A tryptophan on a loop marks the binding site on this target, a YdhG-like domain-containing protein from Gammaproteobacteria. The binder is a helical minibinder of 70 residues that meets it mainly through helix 3. All structures and binding effects here are computed from a model, not measured.

Target: MQKTPPAANPDAYVAALDGWQRAQVVKLRKAVRGAAELEEVVKWGHLVYFSDGPVLLIRAEPARVLFGFWRGKRLGAIEPRLKPGGQYELATMELREDTVISPAKASELVREAVALNRSLGNPAVPAKKTAAGKALAKKPAAKKTTTKSKTP

Starting binder: GIEELKRIFFDLVDKIENSPKYDELMYDNDYFSKFIHLLSSADESNSEKELKKAIKKIKRFYKKIEKKIQ

A model of the two together, with the target as the first chain:
Amino acid sequence: MQKTPPAANPDAYVAALDGWQRAQVVKLRKAVRGAAELEEVVKWGHLVYFSDGPVLLIRAEPARVLFGFWRGKRLGAIEPRLKPGGQYELATMELREDTVISPAKASELVREAVALNRSLGNPAVPAKKTAAGKALAKKPAAKKTTTKSKTP
Amino acid sequence: GIEELKRIFFDLVDKIENSPKYDELMYDNDYFSKFIHLLSSADESNSEKELKKAIKKIKRFYKKIEKKIQ
């Protein structure tokens, strides 16, 4: 089997997909792009979306499509199928050929994730420390990881 | 500098991605989440101090992967 060449851009990434994985990725991508202003790039073999830091990824695999959020642990009330790992807030939902997630649900997840980055800062930089040690001195920024109540 | 430290980091990522059971191990959310956070942290960093920390973390991650594969 021929190896998949690295995708140069998001459109190329999607164009290189086929089968049910492409169908799932196209549906997710449409909902994601429609939900918020995001920078869309290909990184690490994924579609990755940025707004005040990384927000979410979409990854096609032979057996599944991943839909993951850097702060997905906080989104579990919206979508319980998001599974976090270890000590990190990154959580993923696994899609198979017959998996359904409505565009409205996907859009809600994206909007909430973008809002979390805006209120809490970039999840990929050192401010991910648990203590609001130095942030506490100025403003208890992390005091509010409790914004989980953004879900209606 | 920054560019050299990022190159060192992503060379280690390459080794991890070429491990025999990499795809199987990334199915485990614990390994996946940690790996993705390390990648994004290093990618977003403009601090030599933070990149040196990231290199230490990715080395420990690689050692864990190596143990699991064996």

Edits always name binder residues, and each design is compared with the parent, the best design so far.

## Design 1

F10->R + F32->T + L39->D. F10 grazes target W44, L39 rests against it, and F32 lies on target L57, L66, L90 and T92. Per the model, these edits probably lower affinity. The pose shifts, R10 has no steady partner, and D39 hydrogen-bonds to target W44. T32 only brushes target H46 and R59, so lost hydrophobic cover is a plausible cause.

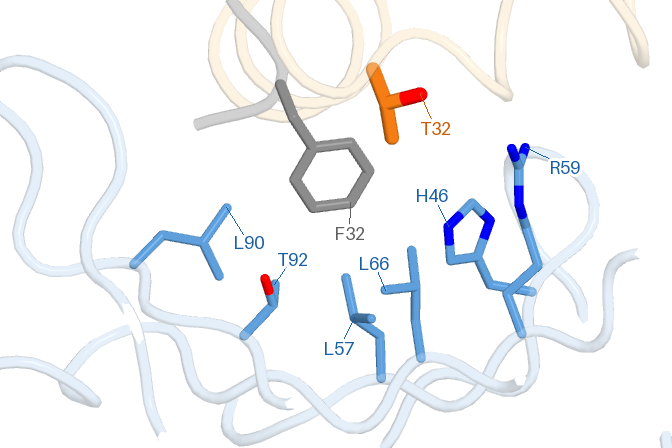
F32->T near target L57, L66 and L90, with the old side chain gray, the new one orange and target residues blue. Throughout, dashed lines are the polar contacts of just the one model drawn; some don't hold up in repeat predictions, and the text doesn't count them.

## Design 2

F32->L + D43->Q + E44->D. F32 covers the target's leucines, D43 forms a salt bridge with target K43, and E44 hydrogen-bonds to target N122. The predicted standing is far below the parent. The model cannot place this binder reliably, leaving no contacts to explain the drop.

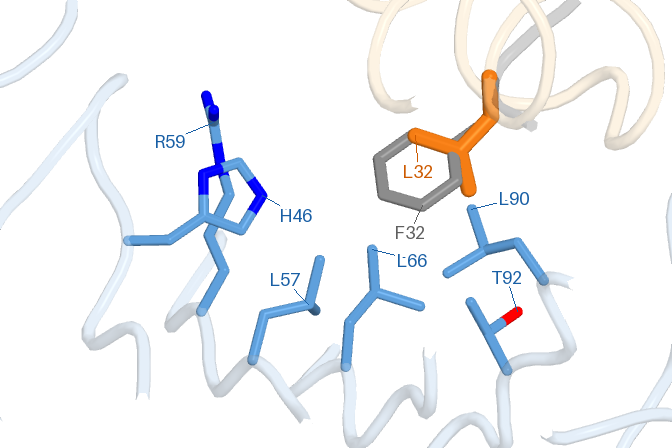
F32->L with target L57, L66, L90 and T92.

## Design 3

S33->A + S41->H. In helix 3, S33 touches target G85 and Y88, while S41 hydrogen-bonds to the backbone of target A124. In this binder, the pair is predicted to boost binding, and it becomes the parent. Both positions keep their contacts, and H41 reaches target P126, which binder E50 leaves. Alanine may help by favoring the helix and removing a hydroxyl from a snug spot.

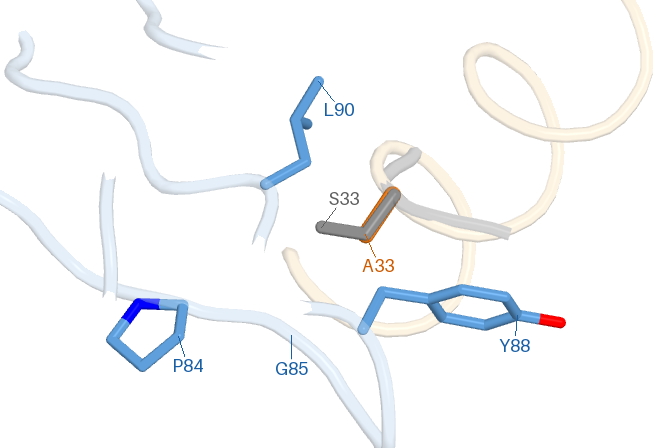
S33->A beside target G85, Y88 and L90.

## Design 4

F10->H + N29->M + F32->L. F10 skims target W44, N29 hydrogen-bonds to the backbone of target K83, and F32 sits on the leucine patch. Against the parent, this variant is expected to bind far more weakly. The binder moves, bringing H10 to target P6 and M29 to target E61. L32 holds no steady contact, suggesting that leucine cannot replace the broad ring.

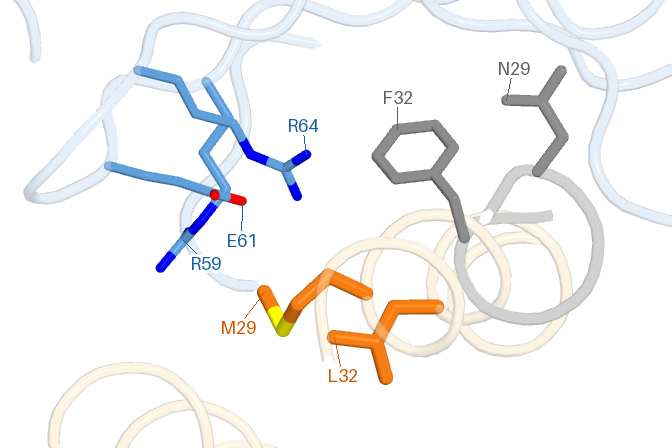
F32->L + N29->M near target R59, E61 and R64, with the old binder laid onto the new pose.

## Design 5

E17->G + E44->H. E17, in helix 1, grazes target W44; E44 touches target P54, N122 and A124. Computed affinity falls sharply. G17 has no steady contact, and H44 trades glutamate's partners for target V125. The lost hydrogen bond to target N122 may matter, as may helix-weakening glycine.

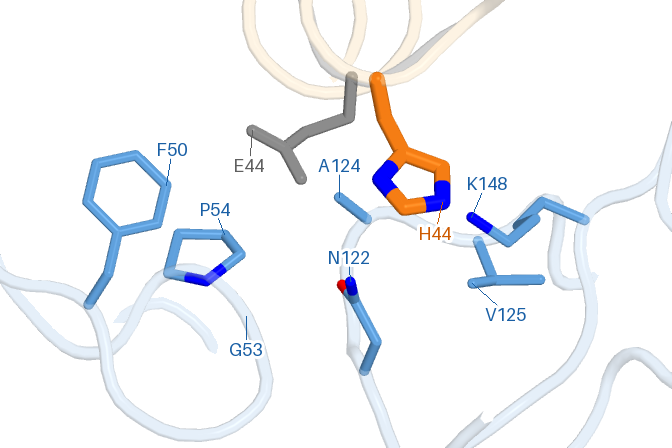
E44->H among target P54, N122, A124 and V125.

## Design 6

F10->L + D43->E + E44->R. F10 brushes target W44, D43 pairs with target K43, and E44 lies by target P54, N122 and A124. If tested, this design should come out far behind the parent. L10 has no steady partner and E43 keeps the salt bridge, but R44 scarcely reaches target N122. Arginine may fit this largely nonpolar corner poorly.

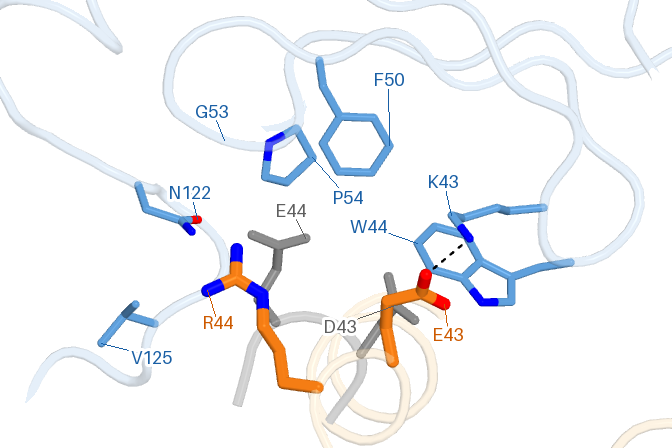
E44->R + D43->E near target K43, W44 and N122.

## Design 7

Y27->K + I36->M + E44->F. Y27, in helix 2, leans on target R64; I36 touches target L57, W70 and L90; E44 hydrogen-bonds to target N122. The model suggests higher affinity, and all three edits carry forward. K27 only grazes target R64, and M36 exchanges target W70 for H46. F44 spreads over target F50, G53, P54, N122 and A124. Nonpolar burial may outweigh the lost hydrogen bond, though no edit is isolated.

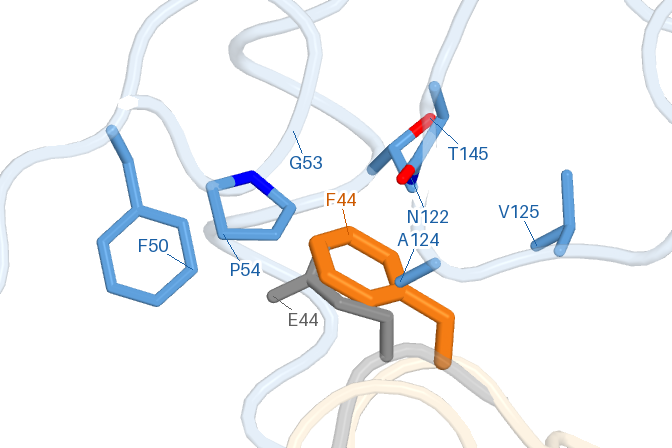
E44->F against target F50, G53, P54, N122 and A124.

## Design 8

M26->L + H37->Y. The M26 backbone hydrogen-bonds to target R64, and H37 rests on target Y88. This set is predicted to underperform the parent. L26 touches target R64 and Y37 adds target L90, but the pose shifts: binder F32 leaves target L90, and binder D30 loses its hydrogen bond to target G86. The larger ring may crowd its neighbors.

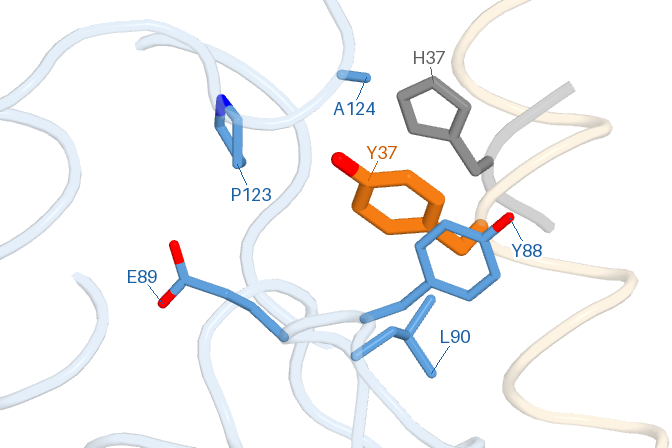
H37->Y beside target Y88 and L90.

## Design 9

D23->N + N29->P + K34->E. D23 has no steady contact, N29 bonds to the backbone of target K83, and K34 hydrogen-bonds to target Y88. Modelled binding improves, making this the parent. N23 stays free, P29 skims target P84 and G85, and E34 still touches target Y88. Both hydrogen bonds disappear, so contacts do not explain the gain. Proline may stabilize the start of helix 3.

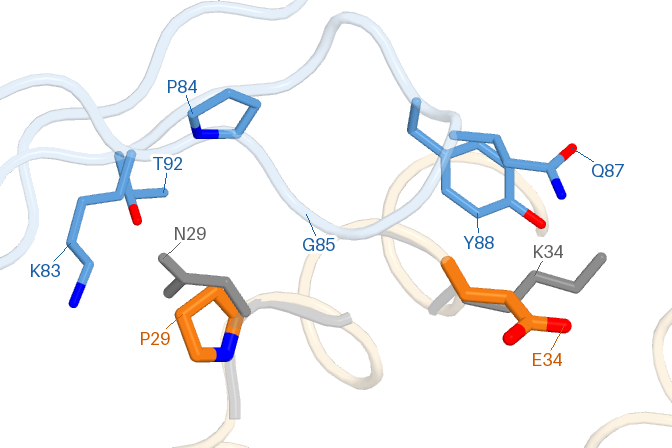
N29->P + K34->E near target K83, P84, G85 and Y88.

## Design 10

P29->G + L39->I + H41->I. P29 skims target P84 and G85, L39 lies on target W44, and H41 now only brushes target A124 through P126. This variant is computed to bind much more weakly than the parent. G29 grazes target G85, I39 keeps target W44 and I41 meets target A124, but the pose moves. Glycine and beta-branched side chains may loosen helix 3.

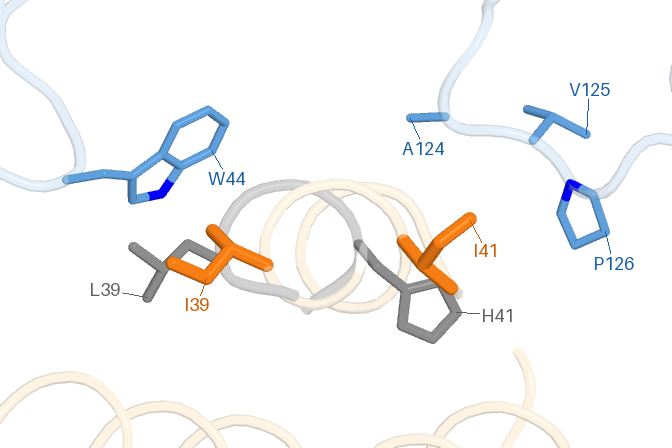
H41->I + L39->I near target W44, A124, V125 and P126.

## Design 11

S40->D + D43->R + F44->L. S40 hydrogen-bonds to target W70, D43 pairs with target K43, and F44 covers target F50 and P54. Predicted affinity drops steeply, and no trustworthy pose emerges. Possible causes include a charge buried between tryptophans, arginine facing lysine, and the lost ring.

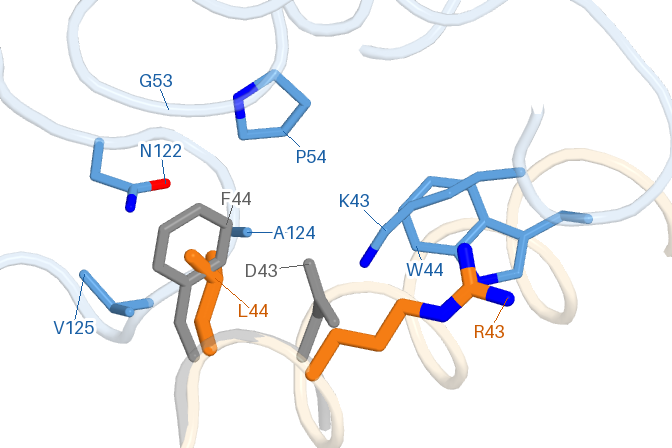
F44->L + D43->R near target K43, W44 and P54, with the variant laid onto the earlier design's pose.

## Design 12

E34->D + H37->S + L39->E. E34 and H37 touch target Y88, and L39 touches target W44. This design should bind far less well than the parent. Those contacts persist, and D34 adds a hydrogen bond to the backbone of target Q87. However, binder M36 leaves target L57 and L90, and the smaller or charged replacements probably shield the target's rings poorly.

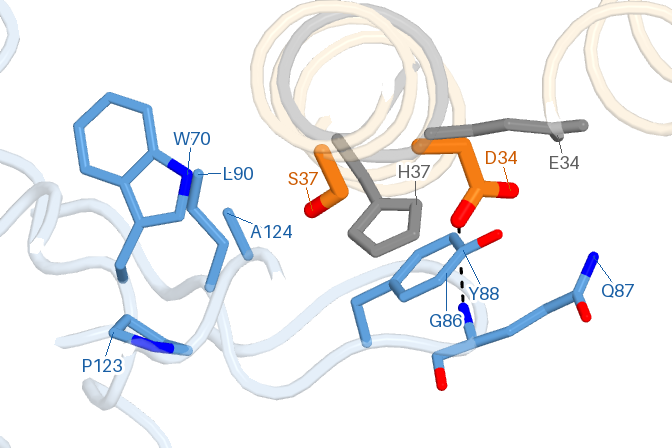
H37->S + E34->D around target G86, Q87 and Y88.

## Design 13

K27->R + L39->N + S40->V. K27 grazes target R64, L39 meets target W44, and S40 touches target W44 and W70. Per the model, affinity probably falls a long way. R27 forms a salt bridge with target E94 but approaches the like charges of target R64 and R96. N39 stays on target W44, while V40 adds target A124 and loses the hydrogen bond to W70. Repulsion and that lost bond may both count.

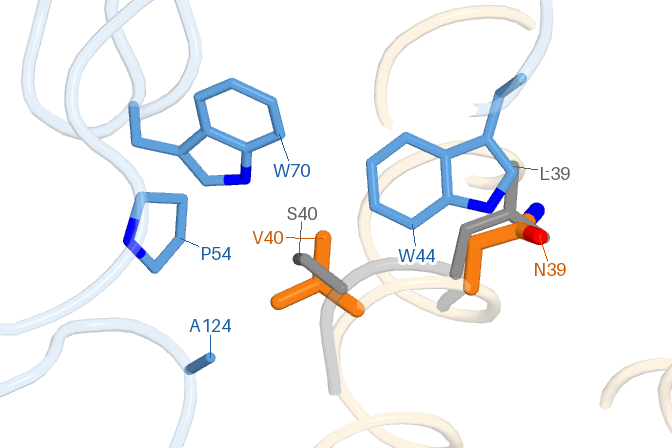
S40->V + L39->N beside target W44, W70 and A124.

## Design 14

P29->R + M36->I. P29 skims target P84 and G85, and M36 touches target H46, L57 and L90. The pair is predicted to trail the parent, although R29 hydrogen-bonds to target K83 and T92. I36 keeps target L90 but exchanges H46 and L57 for W70. Methionine's flexible reach may fit better, or proline's rigidity may be missed.

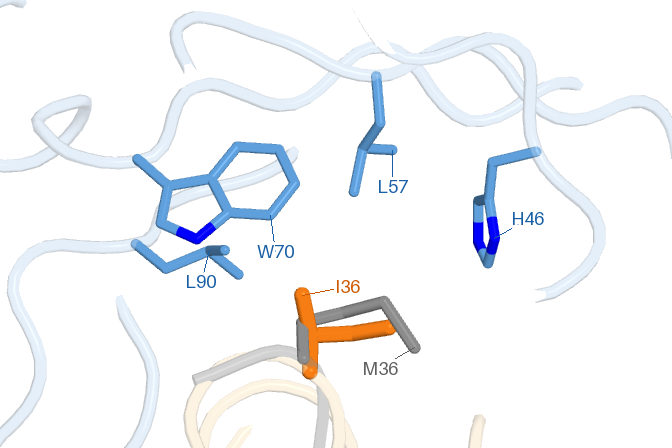
M36->I among target H46, L57, W70 and L90.

## Design 15

A33->V + E34->P + M36->T. A33 touches target G85, Y88 and L90, E34 meets target Y88, and M36 reaches target H46, L57 and L90. These edits reduce modelled binding. V33 and P34 keep their partners, but T36 gives up target H46 and L57 for W70. Shorter reach may again contribute, along with helix strain from proline.

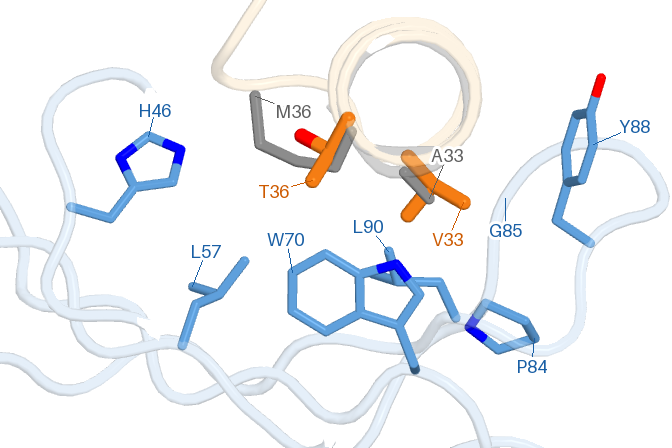
A33->V + M36->T near target L57, Y88 and L90, with the old binder laid onto the new pose.

## Design 16

M26->L + E50->Q. M26 bonds through its backbone to target R64, and E50, in helix 4, has no steady contact. Variant and parent are expected to bind about equally, so the parent stays. L26 keeps the backbone bond, and Q50 merely brushes target K129. This tolerance points to H37->Y as the likelier liability in design 8, though the parents differ.

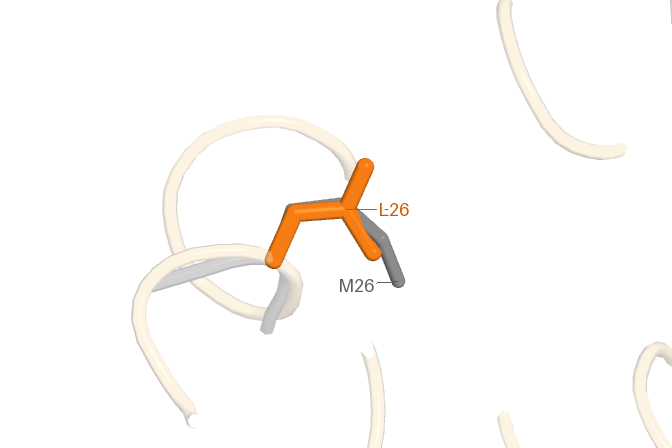
M26->L, with no target residue close enough to draw.

## What the target wants

Design 9 is the best overall, with a confidently modelled interface and predicted binding far above the start. It carries D23->N + Y27->K + N29->P + S33->A + K34->E + I36->M + S41->H + E44->F.

Its sequence: GIEELKRIFFDLVDKIENSPKYNELMKDPDYFAEFMHLLSHADFSNSEKELKKAIKKIKRFYKKIEKKIQ

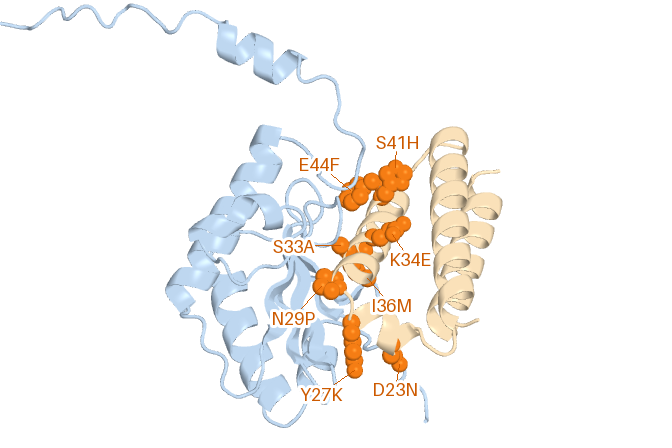
The whole final complex, with the target pale blue, the binder pale orange and side chains that differ from the start as orange spheres.

The predictions favor a helix with phenylalanine at both ends of its binding face: F32 on target L57, L66 and L90, and F44 on target F50 and P54. Between them, they favor small A33 by target G85, long and flexible M36 reaching target H46 and L57, H37 on target Y88, and nonpolar L39 on target W44. Binder S40 supplies a small hydrogen-bonding partner for target W70, and D43 a negative charge for target K43.

Because edits come in groups, each preference is an inference. The predictions argue against smaller side chains at binder positions 32 and 36, polar ones at 39, arginine facing the target's positive charges, and helix-weakening residues within helix 3. Extra hydrogen bonds do not appear to compensate for lost nonpolar fit.